# A nanobody against a histidine loop of a Streptomyces oxidoreductase

A histidine in a surface loop is the landmark of this site on the target, an oxidoreductase from Streptomyces. Leucine, proline and valine side chains lie near it, and beside them runs a polar stretch with aspartates, arginines and another histidine.

The target sequence, possibly one domain of the enzyme: MIGQSEETAMTYRAYRRCPNCGDTMQDFRELEGDAEKAAAEEALRPVLEGHPFVAKDYHRCARPGCRRIQRKDHWRTGATLPEEY

The starting binder, a 125-residue nanobody: QVQLQESGGGLVQPGGSLRLSCAASGFTFGDYPMSWVRQAPGEGREWVSYISSIDGSTYYADSVKGRFTIARDNVKNTLYLLMDSLKSDDTAVYYCARIDFDDDPNGKPRILTVWGQGTQVTVSS

Predicted complex (target, then binder):
């Protein structure tokens, strides 16, 4: 359907430090889909210290093969997704 | 001197309503995610509600969803919890919590919490 191109003009992108990529700056994307969000919650469980997982507070390194997820507002607070992701 | 002071608790009958307030001082209020957490006698702390610092999105535990509303007023530096349709199971001390992040370069990453002193909510006939 036409008009979708204008709805996608606000694509989320963030350029942040990634510890899994040698502390280089990488593009980060939103978490996508229920499976990735569930894997992120599990990987973050030791970091969360009993606080709830809120998927929109986190983003994922977009470099192919990188599995880093971290808080949008605090790059050090993060985890690595399982290898199948 | 980070301070969080809850108020607005009290005794209420089942089905009643209360509004809790958490006055914040000593920090830039809008920069931190905030939560309400409650603790019933003899139980551990239970997360109730959360408001994101990133986009203001709100989240609720299933046990309170549809009955409780979290809100923040960045002008008054105050966090609110509006509680409707209260049940006896809601009886607890309610804490305001600021969500912090451990920046110690020598430590493992983890979320930290700054707690208020709590306000008692009692739901009883």
């Amino acid at each position: 359907m036409i008009g979708q191109s204008e709805e996608t003009a606000m694509t989320y992108r963030a350029y942040r430090r990634c510890p899994n990529c040698g502390d280089t700056m990488q593009d980060f994307r939103e978490l996508e889909g229920d499976a990735e969000k569930a894997a992120a919650e599990e990987a973050l469980r030791p970091v969360l210290e009993g606080h709830p997982f809120v998927a929109k507070d986190y983003h994922r390194c977009a470099r192919p093969g990188c599995r880093r997820i971290q808080r949008k507002d605090h790059w050090r607070t993060g985890a690595t997704l399982p290898e199948e992701y | 001197q980070v301070q969080l002071q809850e108020s607005g608790g009290g005794l209420v009958q089942p089905g009643g309503s209360l509004r809790l307030s958490c006055a914040a001082s000593g920090f830039t209020f809008g920069d931190y995610p905030m939560s309400w957490v409650r603790q019933a006698p003899g139980e551990g702390r239970e997360w109730v509600s959360y408001i994101s610092s990133i986009d203001g999105s709100t989240y609720y535990a299933d046990s309170v969803k549809g009955r409780f509303t979290i809100a923040r007023d960045n002008v008054k530096n105050t966090l609110y919890l509006l509680m409707d349709s209260l049940k006896s199971d809601d009886t607890a001390v309610y804490y305001c919590a600021r969500i912090d992040f451990d920046d110690d370069p020598n430590g493992k990453p983890r979320i930290l919490t700054v707690w208020g002193q709590g306000t008692q909510v009692t739901v009883s006939s």

Every structure and outcome here reflects a computed view of the interface, and none comes from a laboratory measurement. Numbering runs sequentially along each chain, not by an antibody scheme, and residues belong to the binder unless marked as the target's.

## CDR3 between the target's histidines

The first candidate makes two CDR3 replacements, P109A and R110G. Pro109 grazes target Val47, Arg76 and Thr77, while Arg110 lies against target Glu49. Relative to the parent, meaning the best design so far, the pair is predicted to make a poorer binder. No reliable pose emerges. Trading proline for alanine and adding a glycine both free the backbone, so the loop may lose its shape.

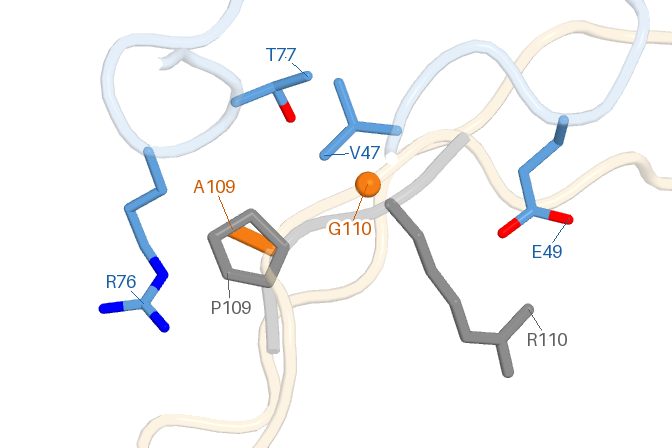
P109A and R110G near target Val47, Glu49, Arg76 and Thr77, with old side chains gray, new ones orange and target residues blue. Only one of the repeated predictions is pictured each time, with dashes for its possible hydrogen bonds; some don't hold up in repeat predictions, and the text doesn't count them.

Next come F101S and R110V. The Phe101 ring rests against target Arg71, Asp73, His74 and Thr77, and Arg110 against target Glu49. The modelled interaction is weaker than the parent's, and the binder's placement is uncertain. Serine cannot cover the surface that a phenyl ring does, which is a plausible cause, although the loss of Arg110 may also count.

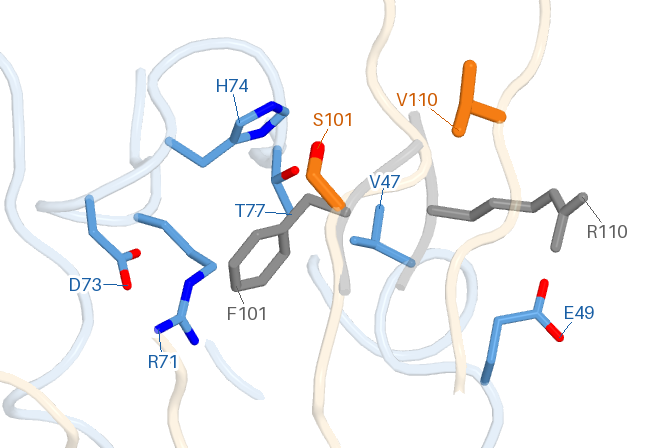
F101S and R110V laid onto the parent's pose, with target Glu49, Arg71, Asp73, His74 and Thr77.

Another candidate combines D55Q in CDR2 with P109E and I111R. Asp55 brushes target Lys56, and Pro109 has only its light contacts. Ile111 nestles against target Leu48 and His51, and its backbone hydrogen-bonds to that of target Val47. Predicted binding is worse than the parent's, with no dependable pose. A long, charged arginine probably suits the isoleucine's nonpolar seat poorly, but the three replacements cannot be separated.

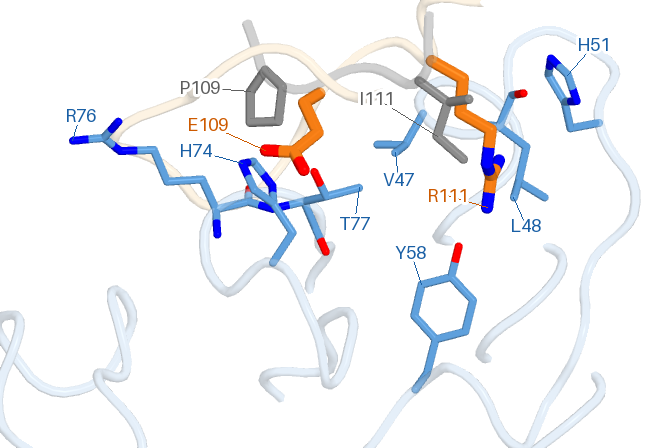
I111R and P109E laid onto the parent's pose, with target Val47, Leu48, His51, Arg76 and Thr77.

## CDR1 and the acidic stretch of CDR3

G30S and D102S arrive together. Gly30, in CDR1, has no persistent contact with the target, and Asp102 just reaches target His74. This binder is predicted to outperform the parent, and both replacements carry forward.

Neither serine gains a contact. Elsewhere, framework Trp47 now hydrogen-bonds to the backbone of target Gly50 and leans on target His51, while Tyr59 meets target Pro52. The binder seems to settle more closely on that loop, though the contacts do not explain how either replacement brings this about.

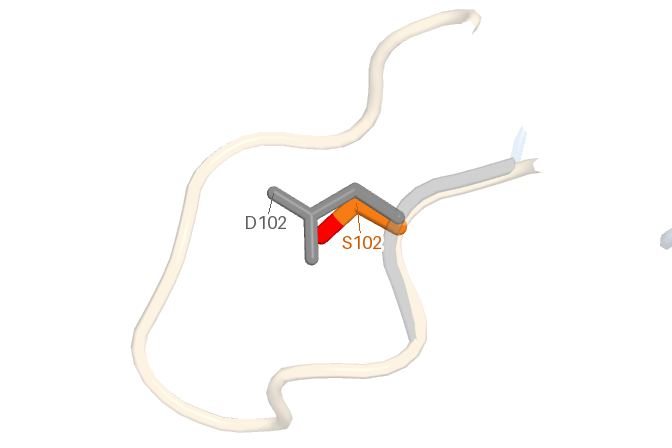
D102S, with no target residue near enough to be drawn.

On this parent, P33K and D103T both alter charge. Pro33 lies at the fringe of target Arg71 and Asp73, and Asp103 hydrogen-bonds to target His74. The pair is expected to make a poorer binder. Lys33 puts a positive charge beside target Arg71, and Thr103 rests on target Arg76 without the old hydrogen bond. Phe101 also loses its packing with target Asp73. Repulsion and the missing bond could each contribute.

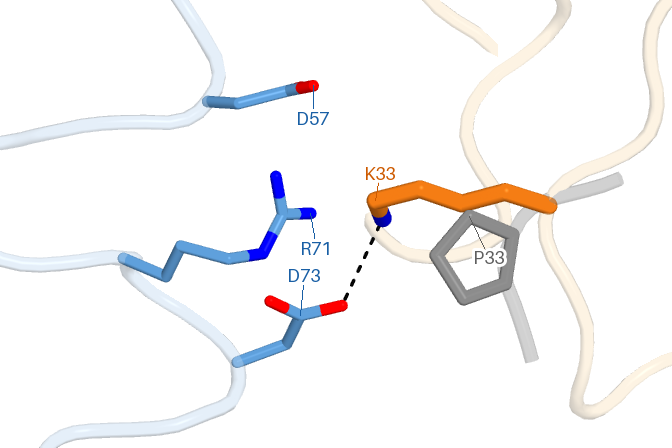
P33K beside target Asp57, Arg71 and Asp73.

## The CDR2 face and the end of CDR3

Y50F and S53V each remove a hydroxyl from CDR2. Tyr50 sits against target His51 and Asp57 and hydrogen-bonds to target Asp57 and Arg71, while Ser53 skims target Asp73. The computed interaction is much weaker than the parent's, and no pose can be trusted. Phenylalanine keeps the ring but cannot make those bonds, which suggests that the tyrosine hydroxyl matters. A nonpolar valine beside a target carboxylate may add to the cost.

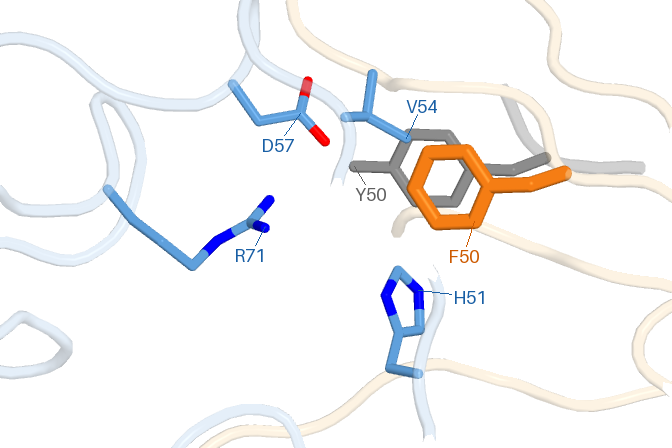
Y50F among target His51, Val54, Asp57 and Arg71.

P109S with I111P moves a proline along CDR3. Pro109 lightly meets target Val47, Arg76, Thr77 and Gly78. Ile111 retains its backbone bond to target Val47 and its seat on target Leu48 and His51. Predicted binding is far worse than the parent's, without a settled pose. Proline has no amide hydrogen to donate and restricts the backbone, so at position 111 it could disrupt the pairing of the two chains.

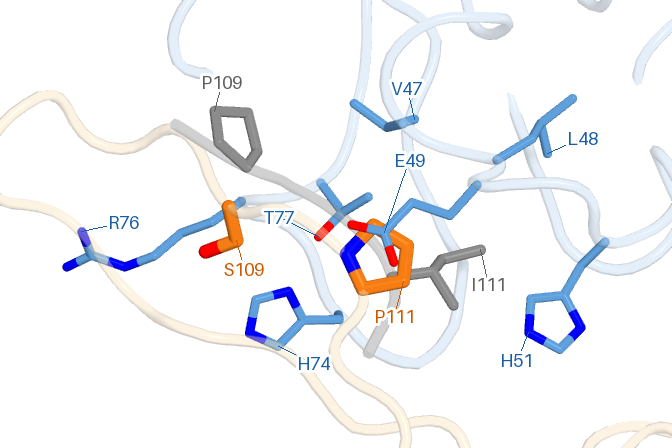
I111P and P109S with target Val47, Leu48, His51, Arg76 and Thr77.

P109W and R110N replace the same lightly engaged proline and the arginine lying on target Glu49. The binder bearing them is predicted to fall far short of the parent. Its position is too uncertain for contacts to be read. Tryptophan may be too bulky here, or the loop may depend on the residues removed.

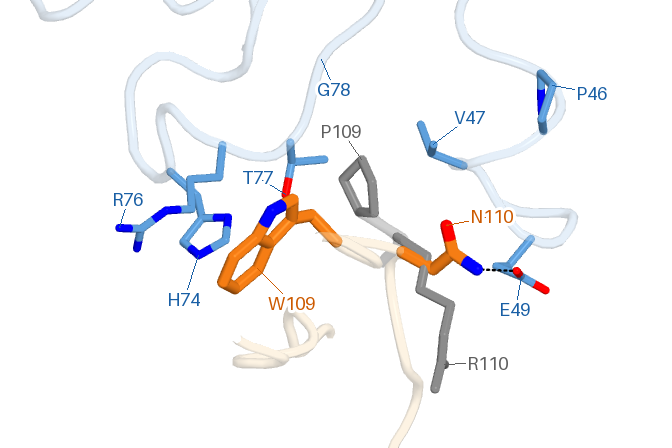
P109W and R110N with target Val47, Glu49, Arg76, Thr77 and Gly78.

Y50L, Y59F and I99L all face the target's His51 loop. Tyr50 and CDR3's Ile99 press against that histidine, and Tyr59 covers target Pro52 and Val54. Together the replacements are predicted to make a much poorer binder than the parent, and no convincing complex forms. Losing the ring and hydrogen bonds of Tyr50 is a likely contributor, though the subtler replacements may matter too.

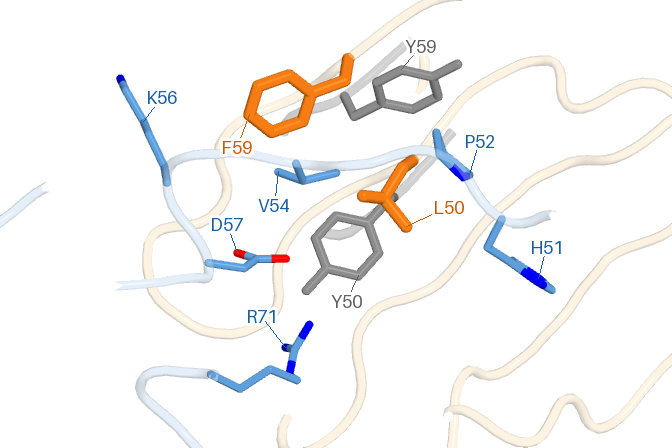
Y50L and Y59F with target His51, Pro52, Val54, Asp57 and Arg71.

## Around target Asp57 and Arg71

The next candidate changes each CDR, with P33T, S53G and L112T. Pro33 grazes target Arg71 and Asp73, Ser53 grazes that same aspartate, and Leu112 makes no lasting contact. The modelled interaction is much stronger than the parent's, and all three replacements are kept.

Thr33 only brushes target Asp57 and Arg71, while Gly53 and Thr112 have no steady partner. It is the neighbours that rearrange. Tyr50 leaves target Asp57 and Arg71 to hydrogen-bond with target His51 and lie against target Pro52, and Ser52 takes up a hydrogen bond to target Asp57. The benefit therefore looks indirect, perhaps a reseating of CDR2, and cannot be assigned to any one replacement.

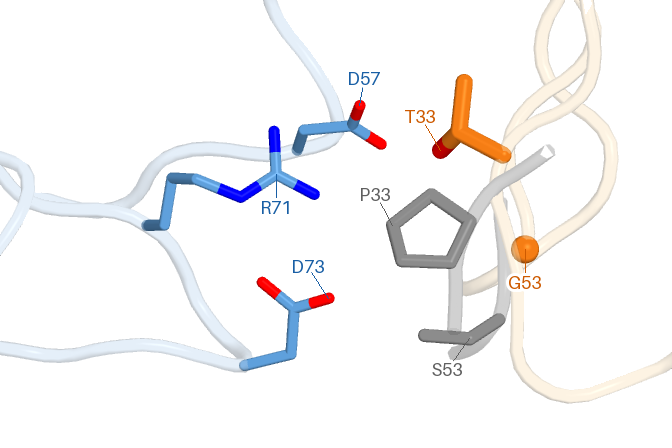
P33T and S53G near target Asp57, Arg71 and Asp73.

I54H and P109E follow. Ile54 lies across target Asp57, Lys72 and Asp73, and in this parent Pro109 sits firmly on target Arg76 and Thr77. Predicted binding is far worse than the parent's. Glu109 keeps the proline's partners, but His54 only skims target Lys56, Asp57 and Lys72. The hydrogen bonds from Tyr50 to target His51 and from Ser52 to target Asp57 disappear. Isoleucine may brace CDR2 in a way that a flat, polar ring cannot, although the glutamate may share the blame.

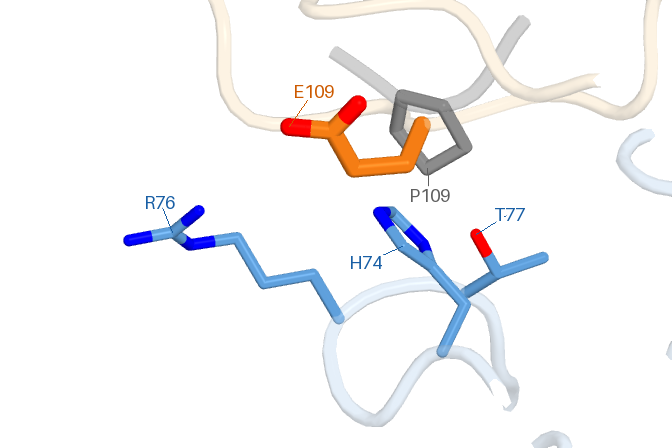
P109E beside target His74, Arg76 and Thr77.

## The flanks of the site

I54K and I111N exchange two isoleucines for polar residues. Ile54 spans target Asp57, Lys72 and Asp73, while Ile111 now rests on target Leu48, Glu49 and His51. This binder is predicted to underperform the parent by a wide margin, and it finds no reliable pose. Lysine could in principle pair with the target's aspartates, but target Lys72 is also close. Both positions appear to prefer compact nonpolar packing.

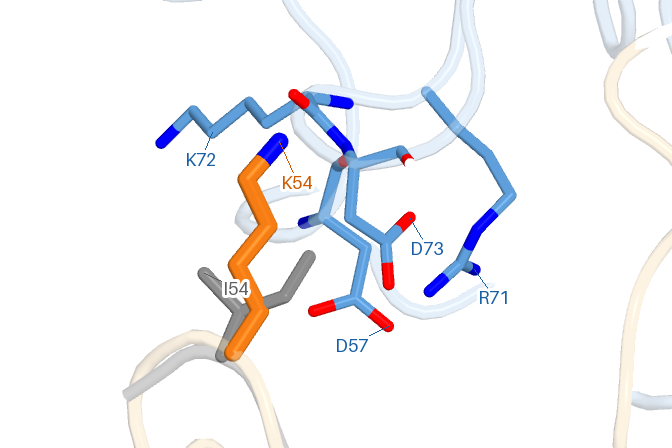
I54K laid onto the parent's pose, with target Asp57, Arg71, Lys72 and Asp73.

P105D and T113I both fall in CDR3. Pro105 has no stable target contact, and Thr113 just reaches target His51. The pair is predicted to make a roughly equivalent binder, so the parent stays. Asp105 remains unengaged, Ile113 packs against target His51, and Phe101 picks up target His74. Added packing does not necessarily bring a net gain.

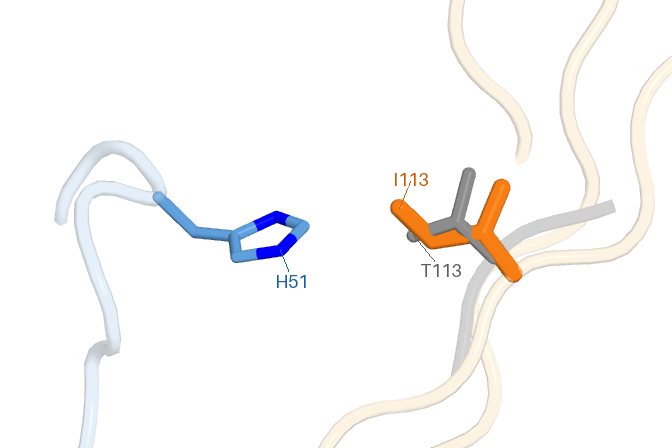
T113I next to target His51.

Y59M is then paired with P109E. Tyr59 lies on target Pro52, and Pro109 on target Arg76 and Thr77. The computed interaction is much weaker than the parent's. Glu109 forms a salt bridge with target Arg76, but the pose shifts and Met59 merely grazes target Val54. Tyr50 lets go of target His51, and Asp103 loses its bond to target His74. The new ion pair apparently cannot repay those losses, which could stem from either replacement.

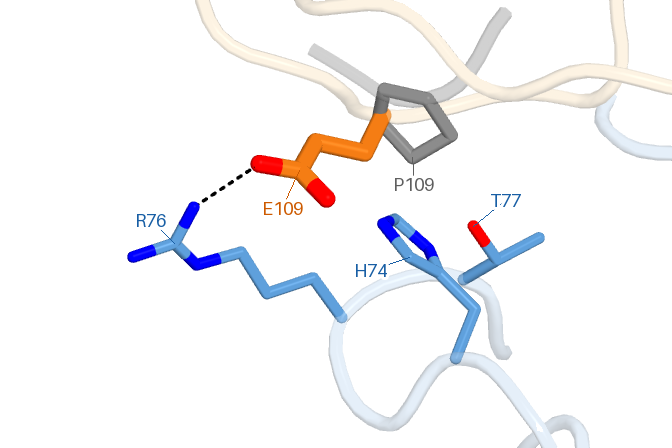
P109E with target His74, Arg76 and Thr77.

## The target's His74 and His51 loops

D100S and S102D shift a negative charge along CDR3, restoring the original residue at 102. Asp100 has no steady contact, and Ser102 lightly touches target His74 and Thr77. Predicted binding is better than the parent's, and both replacements carry forward.

Ser100 stays unengaged, while Phe101 and Asp102 each gain a backbone hydrogen bond with target His74. Serine and aspartate at 102 have each been part of an improvement, so the shape of the loop or its overall charge may matter more than that side chain alone.

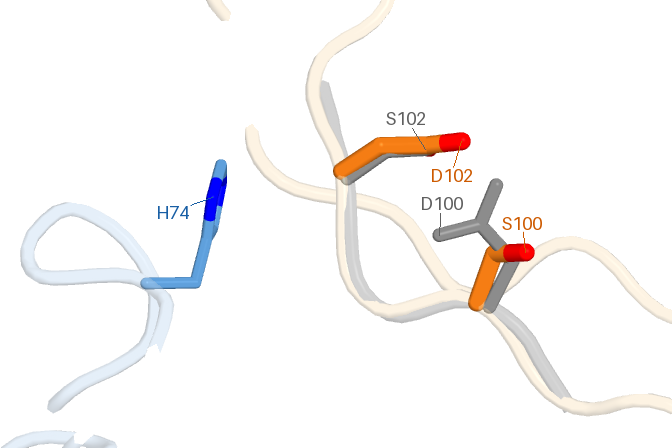
S102D and D100S near target His74.

Y50Q and G107L are made on that parent. Tyr50 hydrogen-bonds to target His51 and packs against both it and target Pro52, while Gly107 brushes target Arg76. The binder bearing them is expected to underperform the parent. Gln50 bonds to target Asp57 instead, Ser52 and Ile54 lose their hold on that aspartate, and Leu107 finds no steady partner. Together with the phenylalanine and leucine candidates, this suggests that position 50 needs both ring and hydroxyl, though it is never changed alone.

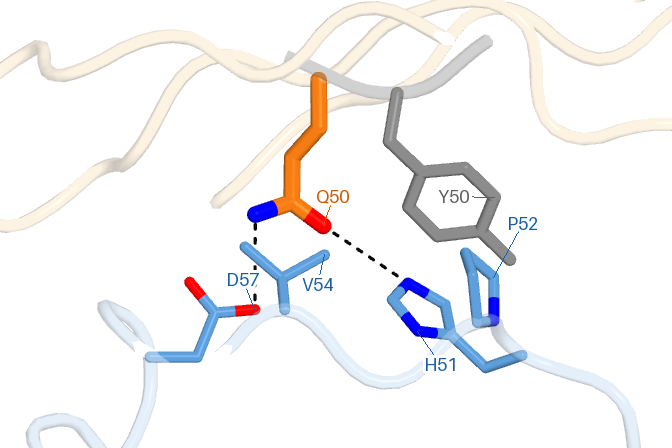
Y50Q among target His51, Pro52, Val54 and Asp57.

## The whole interface

The best design carries G30S, P33T, S53G, D100S and L112T. It is predicted to bind far better than the starting nanobody, and its interface is modelled with confidence.

Its sequence: QVQLQESGGGLVQPGGSLRLSCAASGFTFSDYTMSWVRQAPGEGREWVSYISGIDGSTYYADSVKGRFTIARDNVKNTLYLLMDSLKSDDTAVYYCARISFDDDPNGKPRITTVWGQGTQVTVSS

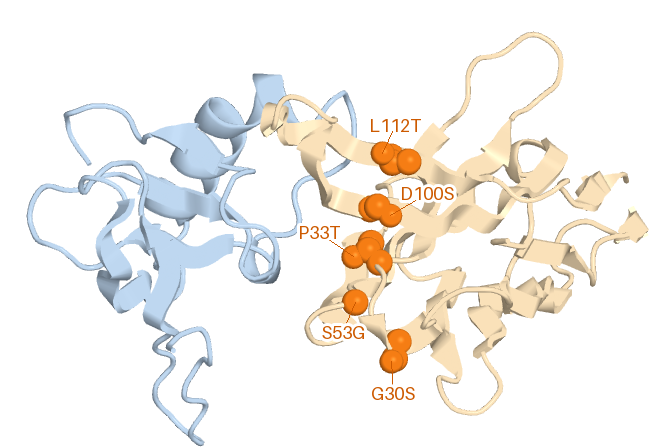
The whole final complex, with the target pale blue, the binder pale orange and side chains that differ from the start as orange spheres.

The predictions favor aromatic and branched nonpolar side chains around the target's His51 loop. Trp47, Tyr50 and Tyr59 together cover target His51 and Pro52, with Tyr50 also supplying a hydrogen bond. Ile99 meets the same histidine, and Ile111 spans target Leu48, Glu49 and His51. At target Asp57, the favored arrangement is a small hydrogen-bonding residue, Ser52, alongside the packing of Ile54.

Along the target's polar stretch, the favored design lays Phe101 against target Arg71 and Pro109 against target Arg76 and Thr77. Residues 101 to 103 hydrogen-bond with target His74, and the carboxylate of Asp103 pairs with target Arg76.

Because replacements always come in groups, advice on single positions remains an inference. The predictions disfavor candidates that give up Tyr50 or Pro109, put polar residues at 54 or 111, strip the ring from 59 or 101, or bring a positive charge close to target Arg71. They favor keeping the main contact residues and placing small ones, such as serine, threonine or glycine, at nearby positions that scarcely meet the target.